Engineer: The target is a LexA repressor DNA-binding domain-containing protein, possibly just one domain of it.

Target sequence: MKWMQFIKNRRINMKDLTPRQQDLLQFIIAFKQTNGYSPTCREMRTGINTKSKSHIEQMLDTLEDKKYIKIKHRKGMPSIIKICKFPELNLD

Starting nanobody, numbered sequentially along the chain: QVQLQESGGGLVQAGGSLRLSCAASGSVFDEGMMTWYRQAPGKQREWVATMFVSGNTSYASSVEGRFTLSRDNAKNTVYLQMNSLKPEDTAVYYCNLEILIFNYWGQGTQVTVSS

In silico complex, binder last:
């Protein structure tokens, strides 16, 4: 399995993230792959089993600060979340 | 190539229990996010439950408190324990594994809950 070996050999290392930050990032990737658009805060809260809107916002800030994502805010429209840290895996 | 096989479906009376299994062809469940979906005839596919690599879980509100995920990494298997089953739980249940952007799906297992 060439892609599985690639992932293991690269050792995708997210140790600079807490476990909950890792869960959020994985959820965002999966959500975008399944749906073709970025999840809302409510979708993220449900997806990673948390009730705290502010906790989601803090985790998103950390993910962006550490360059895992980029958030594009749009006036009157939902924000777009781009996945940044894994450019070699951009198959879309 | 990762292959996923669901099992454990069947016919059960309302109030009963089933345990679904999703077995992988390799050691992959510590590498990705595993999700159960279900689809009843004529309906859109519905998210049921997710297990993250960290072991954290989340559930759809319609199943929370009744369904429980667990993982046995030595057997390369994730389980969905389904208790207090209702006719509304009748569907084909699919397991999905996502490793970064790579998606893998099983063929599905039928769950039928009679009144």
């Amino acid at each position: 399995m060439k892609w599985m070996q690639f992932i293991k050999n690269r050792r995708i290392n997210m140790k600079d993230l807490t476990p909950r930050q890792q869960d959020l990032l994985q959820f965002i990737i999966a959500f975008k792959q399944t749906n073709g658009y970025s999840p809302t805060c409510r979708e993220m809260r449900t997806g990673i089993n948390t009730k705290s809107k502010s906790h989601i916002e803090q985790m998103l800030d950390t993910l962006e600060d550490k360059k895992y994502i980029k958030i594009k805010h749009r006036k009157g429209m939902p924000s777009i979340i781009k996945i940044c840290k894994f450019p070699e895996l951009n198959l879309d | 190539q990762v292959q996923l096989q669901e099992s454990g479906g069947g016919l059960v009376q309302a109030g009963g229990s089933l345990r679904l299994s999703c077995a992988a062809s390799g050691s992959v469940f510590d590498e990705g996010m595993m999700t159960w979906y279900r689809q009843a005839p004529g309906k859109q596919r519905e998210w049921v439950a997710t297990m993250f690599v960290s072991g954290n879980t989340s559930y759809a509100s319609s199943v929370e408190g009744r369904f429980t995920l667990s993982r046995d990494n030595a057997k390369n298997t994730v389980y969905l324990q389904m208790n207090s089953l209702k006719p509304e739980d009748t569907a084909v249940y699919y397991c999905n594994l996502e490793i970064l952007i790579f998606n893998y799906w099983g063929q599905g297992t039928q769950v039928t809950v009679s009144s």

Analyst: Every structure and binding outcome here is computed, not measured.

Engineer: Might the nanobody's Phe52Leu mutant be expected to bind more poorly?

Analyst: No; it should bind better, and it becomes the reference. In CDR2, leucine rests against target Asp23 and Ile48, as phenylalanine does. The pose shifts, and binder Val28 and Leu100 each lose a contact. The smaller hydrophobic side chain may fit this spot more comfortably.

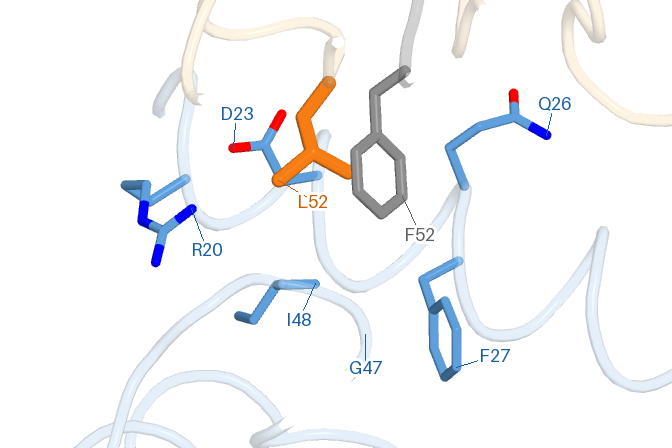
Phe52Leu near target Asp23 and Ile48, with the old side chain gray, the new orange and the target blue. Each close-up shows one of several predicted models, with close polar atoms joined by dashes; the text goes by what most predictions agree on, which may be fewer bonds.

Engineer: What happens to binding with Leu52Ile?

Analyst: It likely drops sharply. No reliable pose emerges to compare with leucine's contacts. Isoleucine is the same size but branches nearer the backbone, so shape probably matters beside target Asp23 and Ile48.

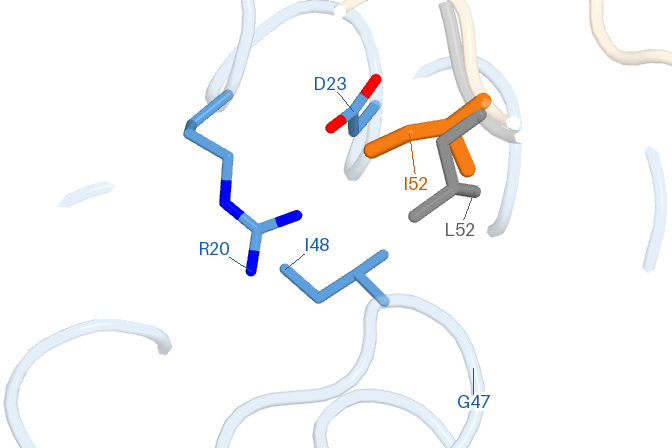
Leu52Ile laid onto the earlier pose, near target Asp23 and Ile48.

Engineer: What is predicted for Glu98Asn?

Analyst: Improvement. This mutant becomes the reference. Both CDR3 side chains touch target Ala30, whose methyl group may favor a shorter, uncharged neighbor. The pose also shifts: binder Ser58 gains a hydrogen bond to the target's Gly47 backbone, while Val53 and Ile101 lose some packing.

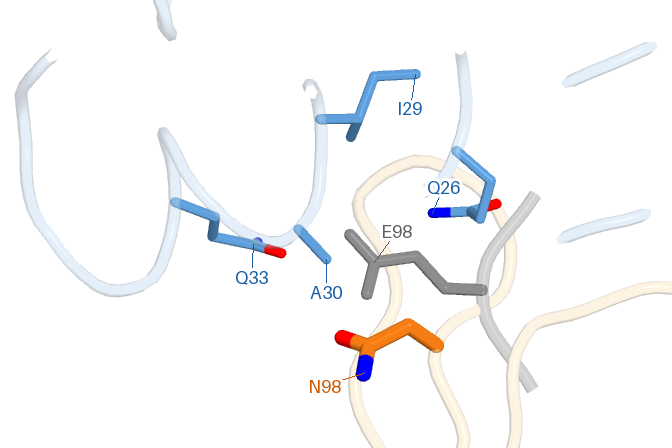
Glu98Asn near target Ala30 and Gln33.

Engineer: Would Ile99Leu be expected to weaken binding?

Analyst: No; binding should be similar, so the reference stands. Either hydrophobic side chain lies against target Trp3. Binder Asn98 gains a hydrogen bond to target Gln33, without evident benefit.

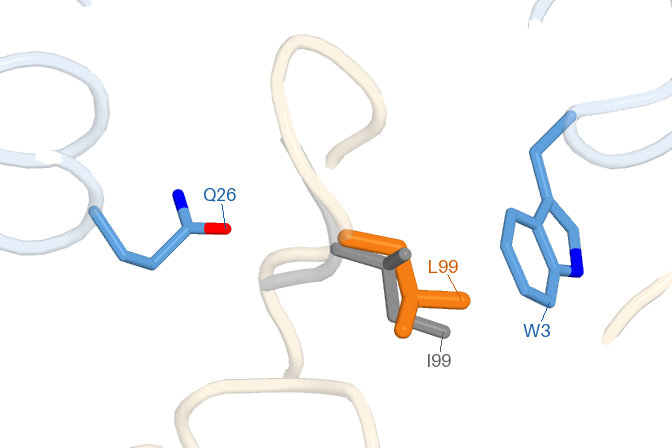
Ile99Leu near target Trp3 and Gln26.

Engineer: What happens with Asn56Pro/Thr57Ile/Ile101Gln?

Analyst: Binding likely goes down. In CDR2, position 56 still only grazes the target, and 57 keeps its backbone hydrogen bond to target Asn49. In CDR3, glutamine retains target Gln33 and Phe86 but loses Phe6 and Leu89. Proline's rigidity or a polar group in that hydrophobic patch could be costly, but neither is isolated.

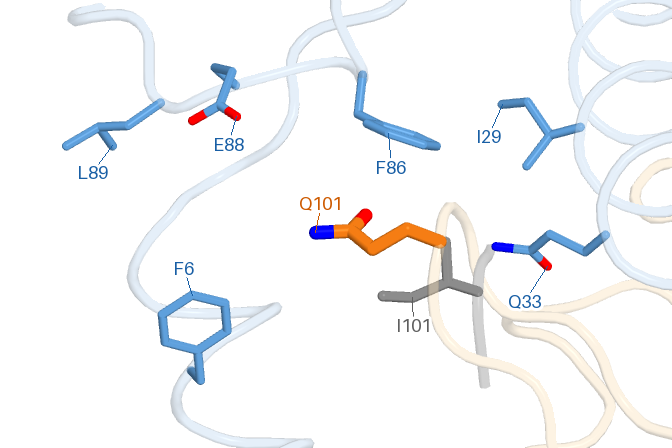
Ile101Gln near target Phe6, Gln33, Phe86 and Leu89.

Engineer: Can you sum up the prediction for Leu52Pro/Phe102Ser/Tyr104Ser?

Analyst: A steep decline, with no dependable pose. In the reference, Leu52 meets target Asp23 and Ile48, while in CDR3 Phe102 covers target Trp3 and Phe6 and Tyr104 brushes Trp3. Proline at the sensitive position 52 is a suspect, though two aromatic rings disappear as well.

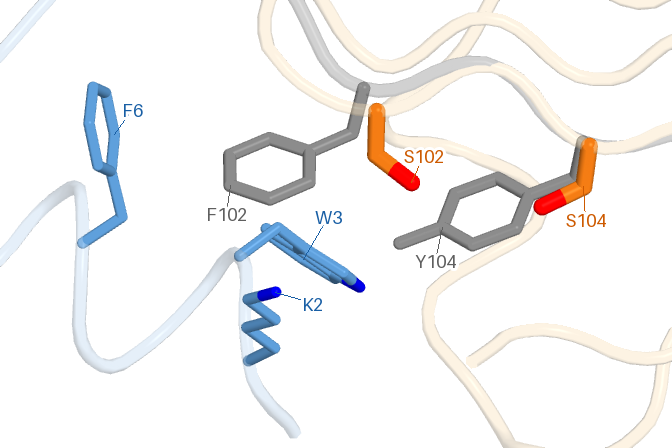
Phe102Ser/Tyr104Ser laid onto the earlier pose, near target Lys2, Trp3 and Phe6.

Engineer: Might Ile101Ala bind more poorly?

Analyst: No; predicted binding is similar, and the reference stays. Alanine gives up target Phe6, Phe86 and Leu89 but keeps the backbone hydrogen bond to Gln33. Binder Leu100 picks up target Leu89, perhaps compensating. Lost packing at 101 alone therefore seems a poor explanation for the glutamine-containing mutant's decline.

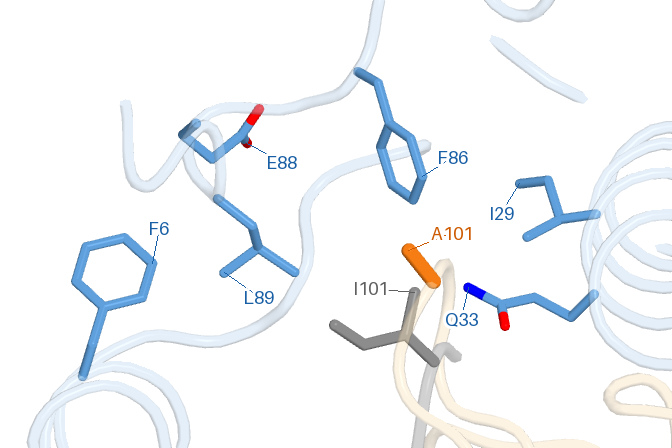
Ile101Ala near target Phe6, Gln33, Phe86 and Leu89.

Engineer: What does Asn56Thr/Ser58Asn/Asn103Gln do to binding?

Analyst: It likely goes up, and all three replacements enter the reference. The longer Asn58 hydrogen-bonds to the target backbone at Thr46 instead of Gly47, still touching Asn49. Thr56 makes only glancing contacts, and position 103 in CDR3 has no lasting partner either way. Binder Glu31 gains a backbone hydrogen bond to target Gln26. The new bonds may help, but no single replacement can be credited.

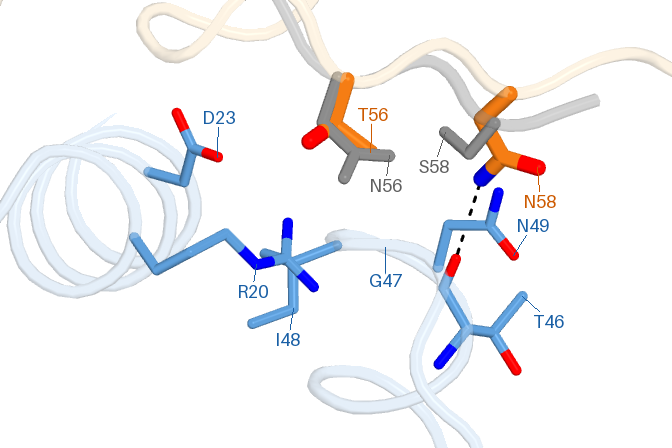
Ser58Asn and Asn56Thr near target Thr46, Gly47, Ile48 and Asn49.

Engineer: In brief, what is expected of Leu52Val/Asn58Ser/Asn98Ala?

Analyst: A large decline. Valine still touches target Asp23 and Ile48, serine bonds to the backbone of target Thr46 and Gly47, and position 98 remains peripheral. Yet in CDR1, Glu31 loses target Trp3 and Gln26, and Met33 loses Gln26. Valine branches like isoleucine, making it a plausible but unproven cause.

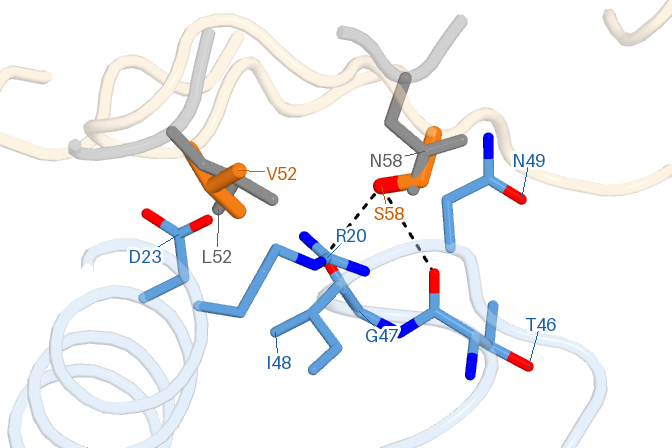
Leu52Val and Asn58Ser near target Asp23, Thr46, Gly47 and Ile48.

Engineer: Would you expect poorer binding from Val28Pro/Thr57Val/Phe102His?

Analyst: Yes, much poorer binding is expected. Position 28 in CDR1 loses its faint touch on target Trp3, and the more polar histidine lets go of target Lys2, Trp3 and Phe6. Val57 keeps the backbone bond. Binder Glu31, Met33 and Ile101 also lose contacts, so the damage is hard to assign.

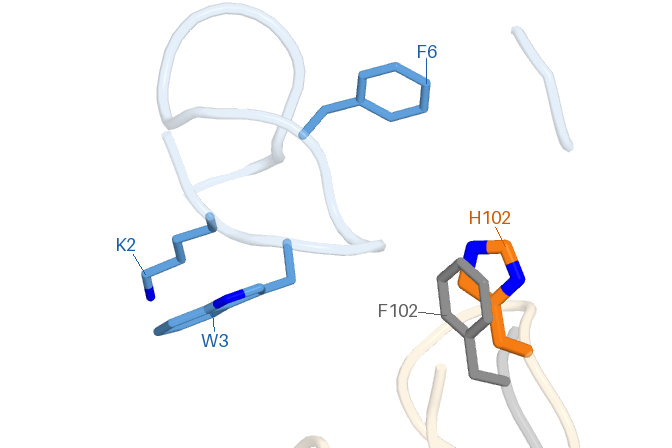
Phe102His with target Lys2, Trp3 and Phe6.

Engineer: What happens with Met34Thr?

Analyst: Binding likely stays put, as does the reference. Neither side chain at this CDR1 position holds the target. Binder Glu31 loses its bond to target Gln26 and Met33 its contact with target Phe27, so those losses appear tolerable.

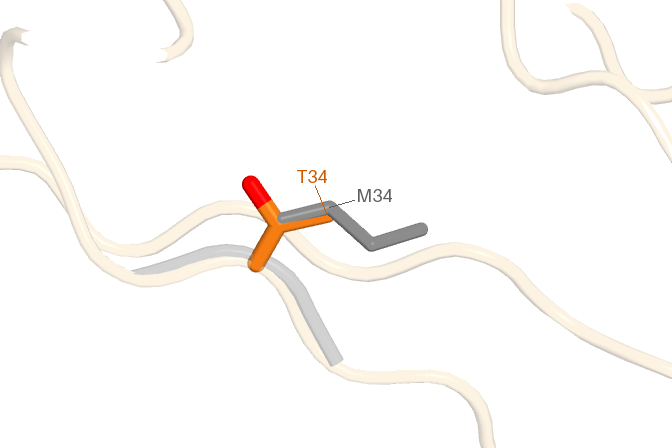
Met34Thr, with no target residue close enough to draw.

Engineer: Briefly, what is the forecast for Ser54Tyr/Thr56Asn/Ile99Val?

Analyst: A sharp decline. Ser54 in CDR2 hydrogen-bonds to target Asp23 through both side chain and backbone. Tyrosine keeps only the backbone bond there, adding one to target Gln22, and binder Val53 loses its own bond to Asp23. Asn56 stays marginal and Val99 still meets target Trp3. Disturbing the bonds around that carboxylate is a reasonable explanation, though not an isolated one.

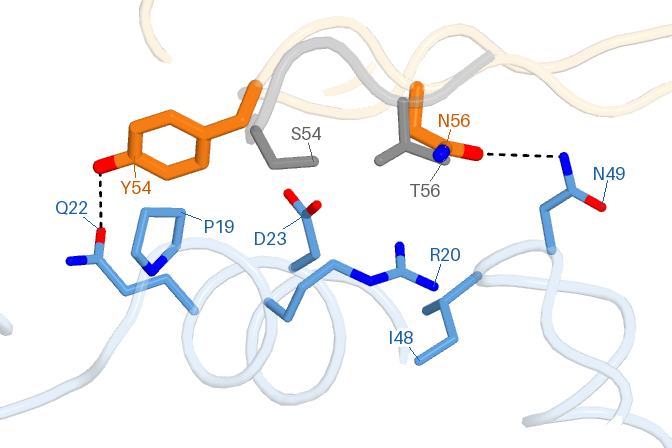
Ser54Tyr and Thr56Asn near target Pro19, Gln22, Asp23 and Asn49.

Engineer: Might Met33Trp weaken binding?

Analyst: Yes; it should be far weaker. Methionine lies against target Gln26 and Phe27, whereas tryptophan meets Asp23 and Phe27, and the pose shifts. CDR3 gains some contacts, but binder Glu31 and Ile99 leave target Trp3, and Val53 leaves target Gln26. The rigid double ring is probably too bulky for a space that flexible methionine fits.

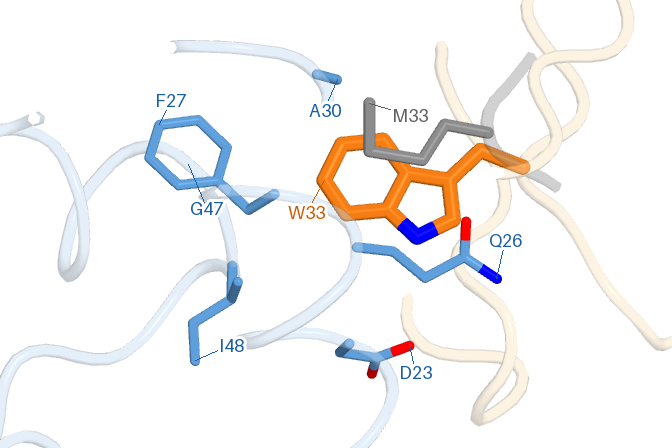
Met33Trp near target Asp23, Gln26 and Phe27.

Engineer: What does Thr56Val do?

Analyst: Binding likely holds steady, so the reference keeps threonine. Similarly shaped valine settles against target Arg20, replacing several light touches. The hydroxyl seems dispensable.

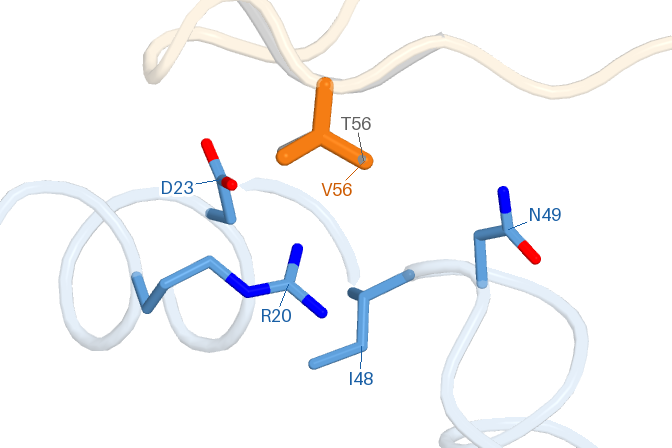
Thr56Val near target Arg20, Asp23, Ile48 and Asn49.

Engineer: What effect is predicted for Thr57Val alone?

Analyst: None, and the reference stands. The hydrogen bond to target Asn49 comes from the binder's backbone, which valine supplies too. This points toward Val28Pro or Phe102His in the earlier combination.

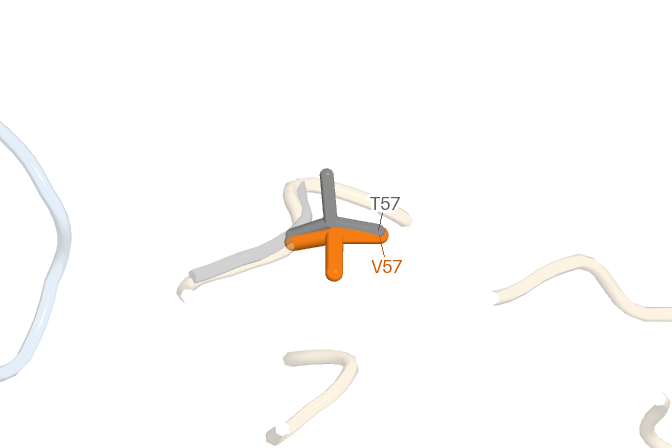
Thr57Val, with no target residue near enough to show.

Engineer: Would Val53Asn/Thr56Glu/Ile101His be expected to bind worse?

Analyst: Yes, far worse binding is predicted. Asn53 in CDR2 keeps the backbone bond to target Asp23 but loses valine's packing on Gln26. Glu56 gains a bond to target Asn49, while His101 loses target Phe6 and Leu89. Binder Glu31 and Leu100 lose contacts too. Lost packing, or a new negative charge near target Asp23, may outweigh the added bond.

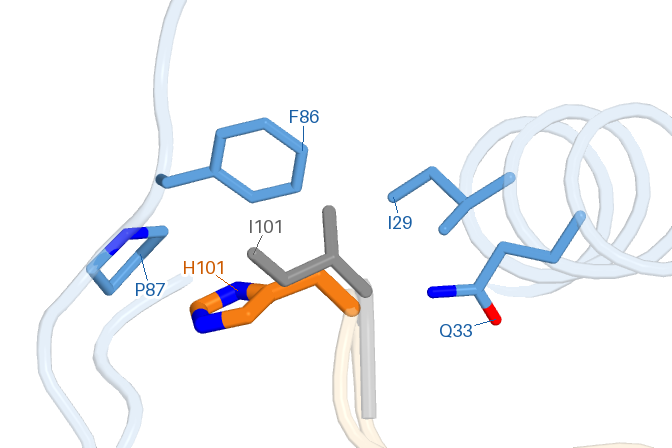
Ile101His near target Gln33 and Phe86, with the old binder laid onto the new pose.

Engineer: What happens with Phe102Gln?

Analyst: Binding likely stays about the same, leaving the reference unchanged. Glutamine abandons target Lys2, Trp3 and Phe6, and binder Glu31 and Ile99 also lose Trp3. The contacts don't explain this tolerance, but it cautions against blaming earlier declines simply on losing phenylalanine.

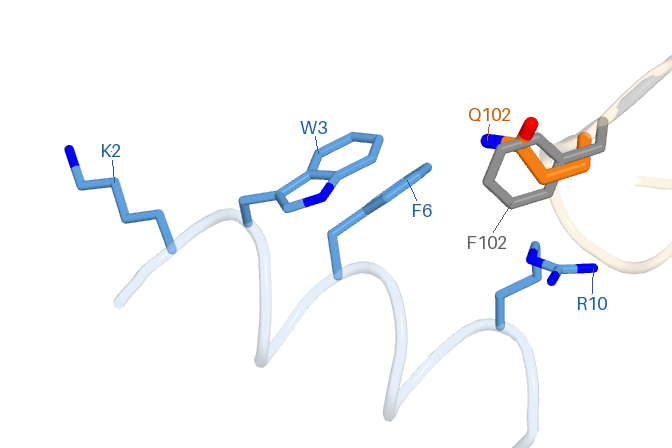
Phe102Gln with target Lys2, Trp3 and Phe6.

Engineer: How would you sum up Glu31Ile/Thr56Val/Phe102Pro?

Analyst: A large predicted decline. Ile31 loses target Trp3 and the backbone bond to Gln26, Val56 rests on target Arg20, and Pro102 makes no lasting contact. Since Thr56Val is tolerated alone, suspicion falls on isoleucine in CDR1 or on proline constraining CDR3.

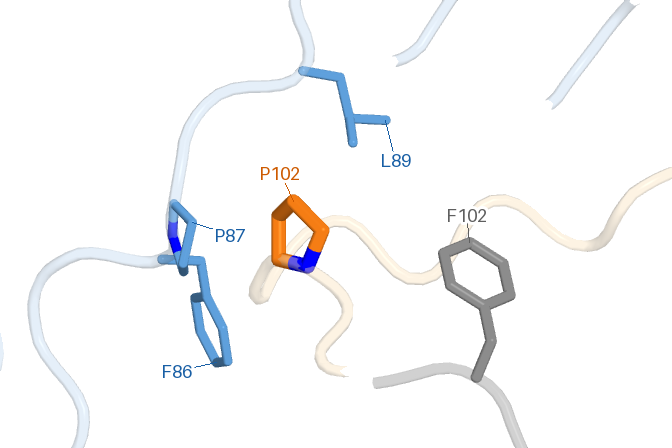
Phe102Pro near target Phe86, Pro87 and Leu89, with the old binder laid onto the new pose.

Engineer: Which design comes out best overall?

Analyst: The one carrying Phe52Leu/Asn56Thr/Ser58Asn/Glu98Asn/Asn103Gln. It is predicted to bind far better than the start, with a confidently modelled interface.

Final sequence: QVQLQESGGGLVQAGGSLRLSCAASGSVFDEGMMTWYRQAPGKQREWVATMLVSGTTNYASSVEGRFTLSRDNAKNTVYLQMNSLKPEDTAVYYCNLNILIFQYWGQGTQVTVSS

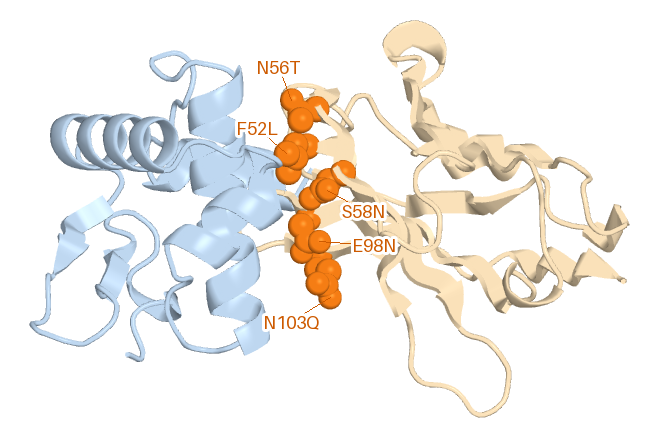
The whole final complex, with the target pale blue, the binder pale orange and side chains differing from the start as orange spheres.

Engineer: What does this target want from a binder?

Analyst: The predictions favor a close fit around target Asp23, Gln26, Phe27 and Ile48: leucine at binder position 52, flexible methionine at 33, and probably valine at 53 and a small hydrogen-bond donor such as serine at 54. They prefer neutral asparagine to glutamate at 98. Binder Asn58, bonding to the target's Thr46 backbone, is favored as part of a combination.

In CDR3, hydrophobic residues 99 to 102 cover target Trp3, Phe6, Ile7, Phe86 and Leu89, though 99, 101 and 102 each tolerate a replacement, and Leu100 is untested. Positions 57 and 101 hydrogen-bond through their backbones, which leaves some side-chain freedom.

The clearest things to avoid are isoleucine at 52 and tryptophan at 33. Valine at 52, tyrosine at 54 and the loop prolines also accompany weaker predicted binding, but only alongside other replacements.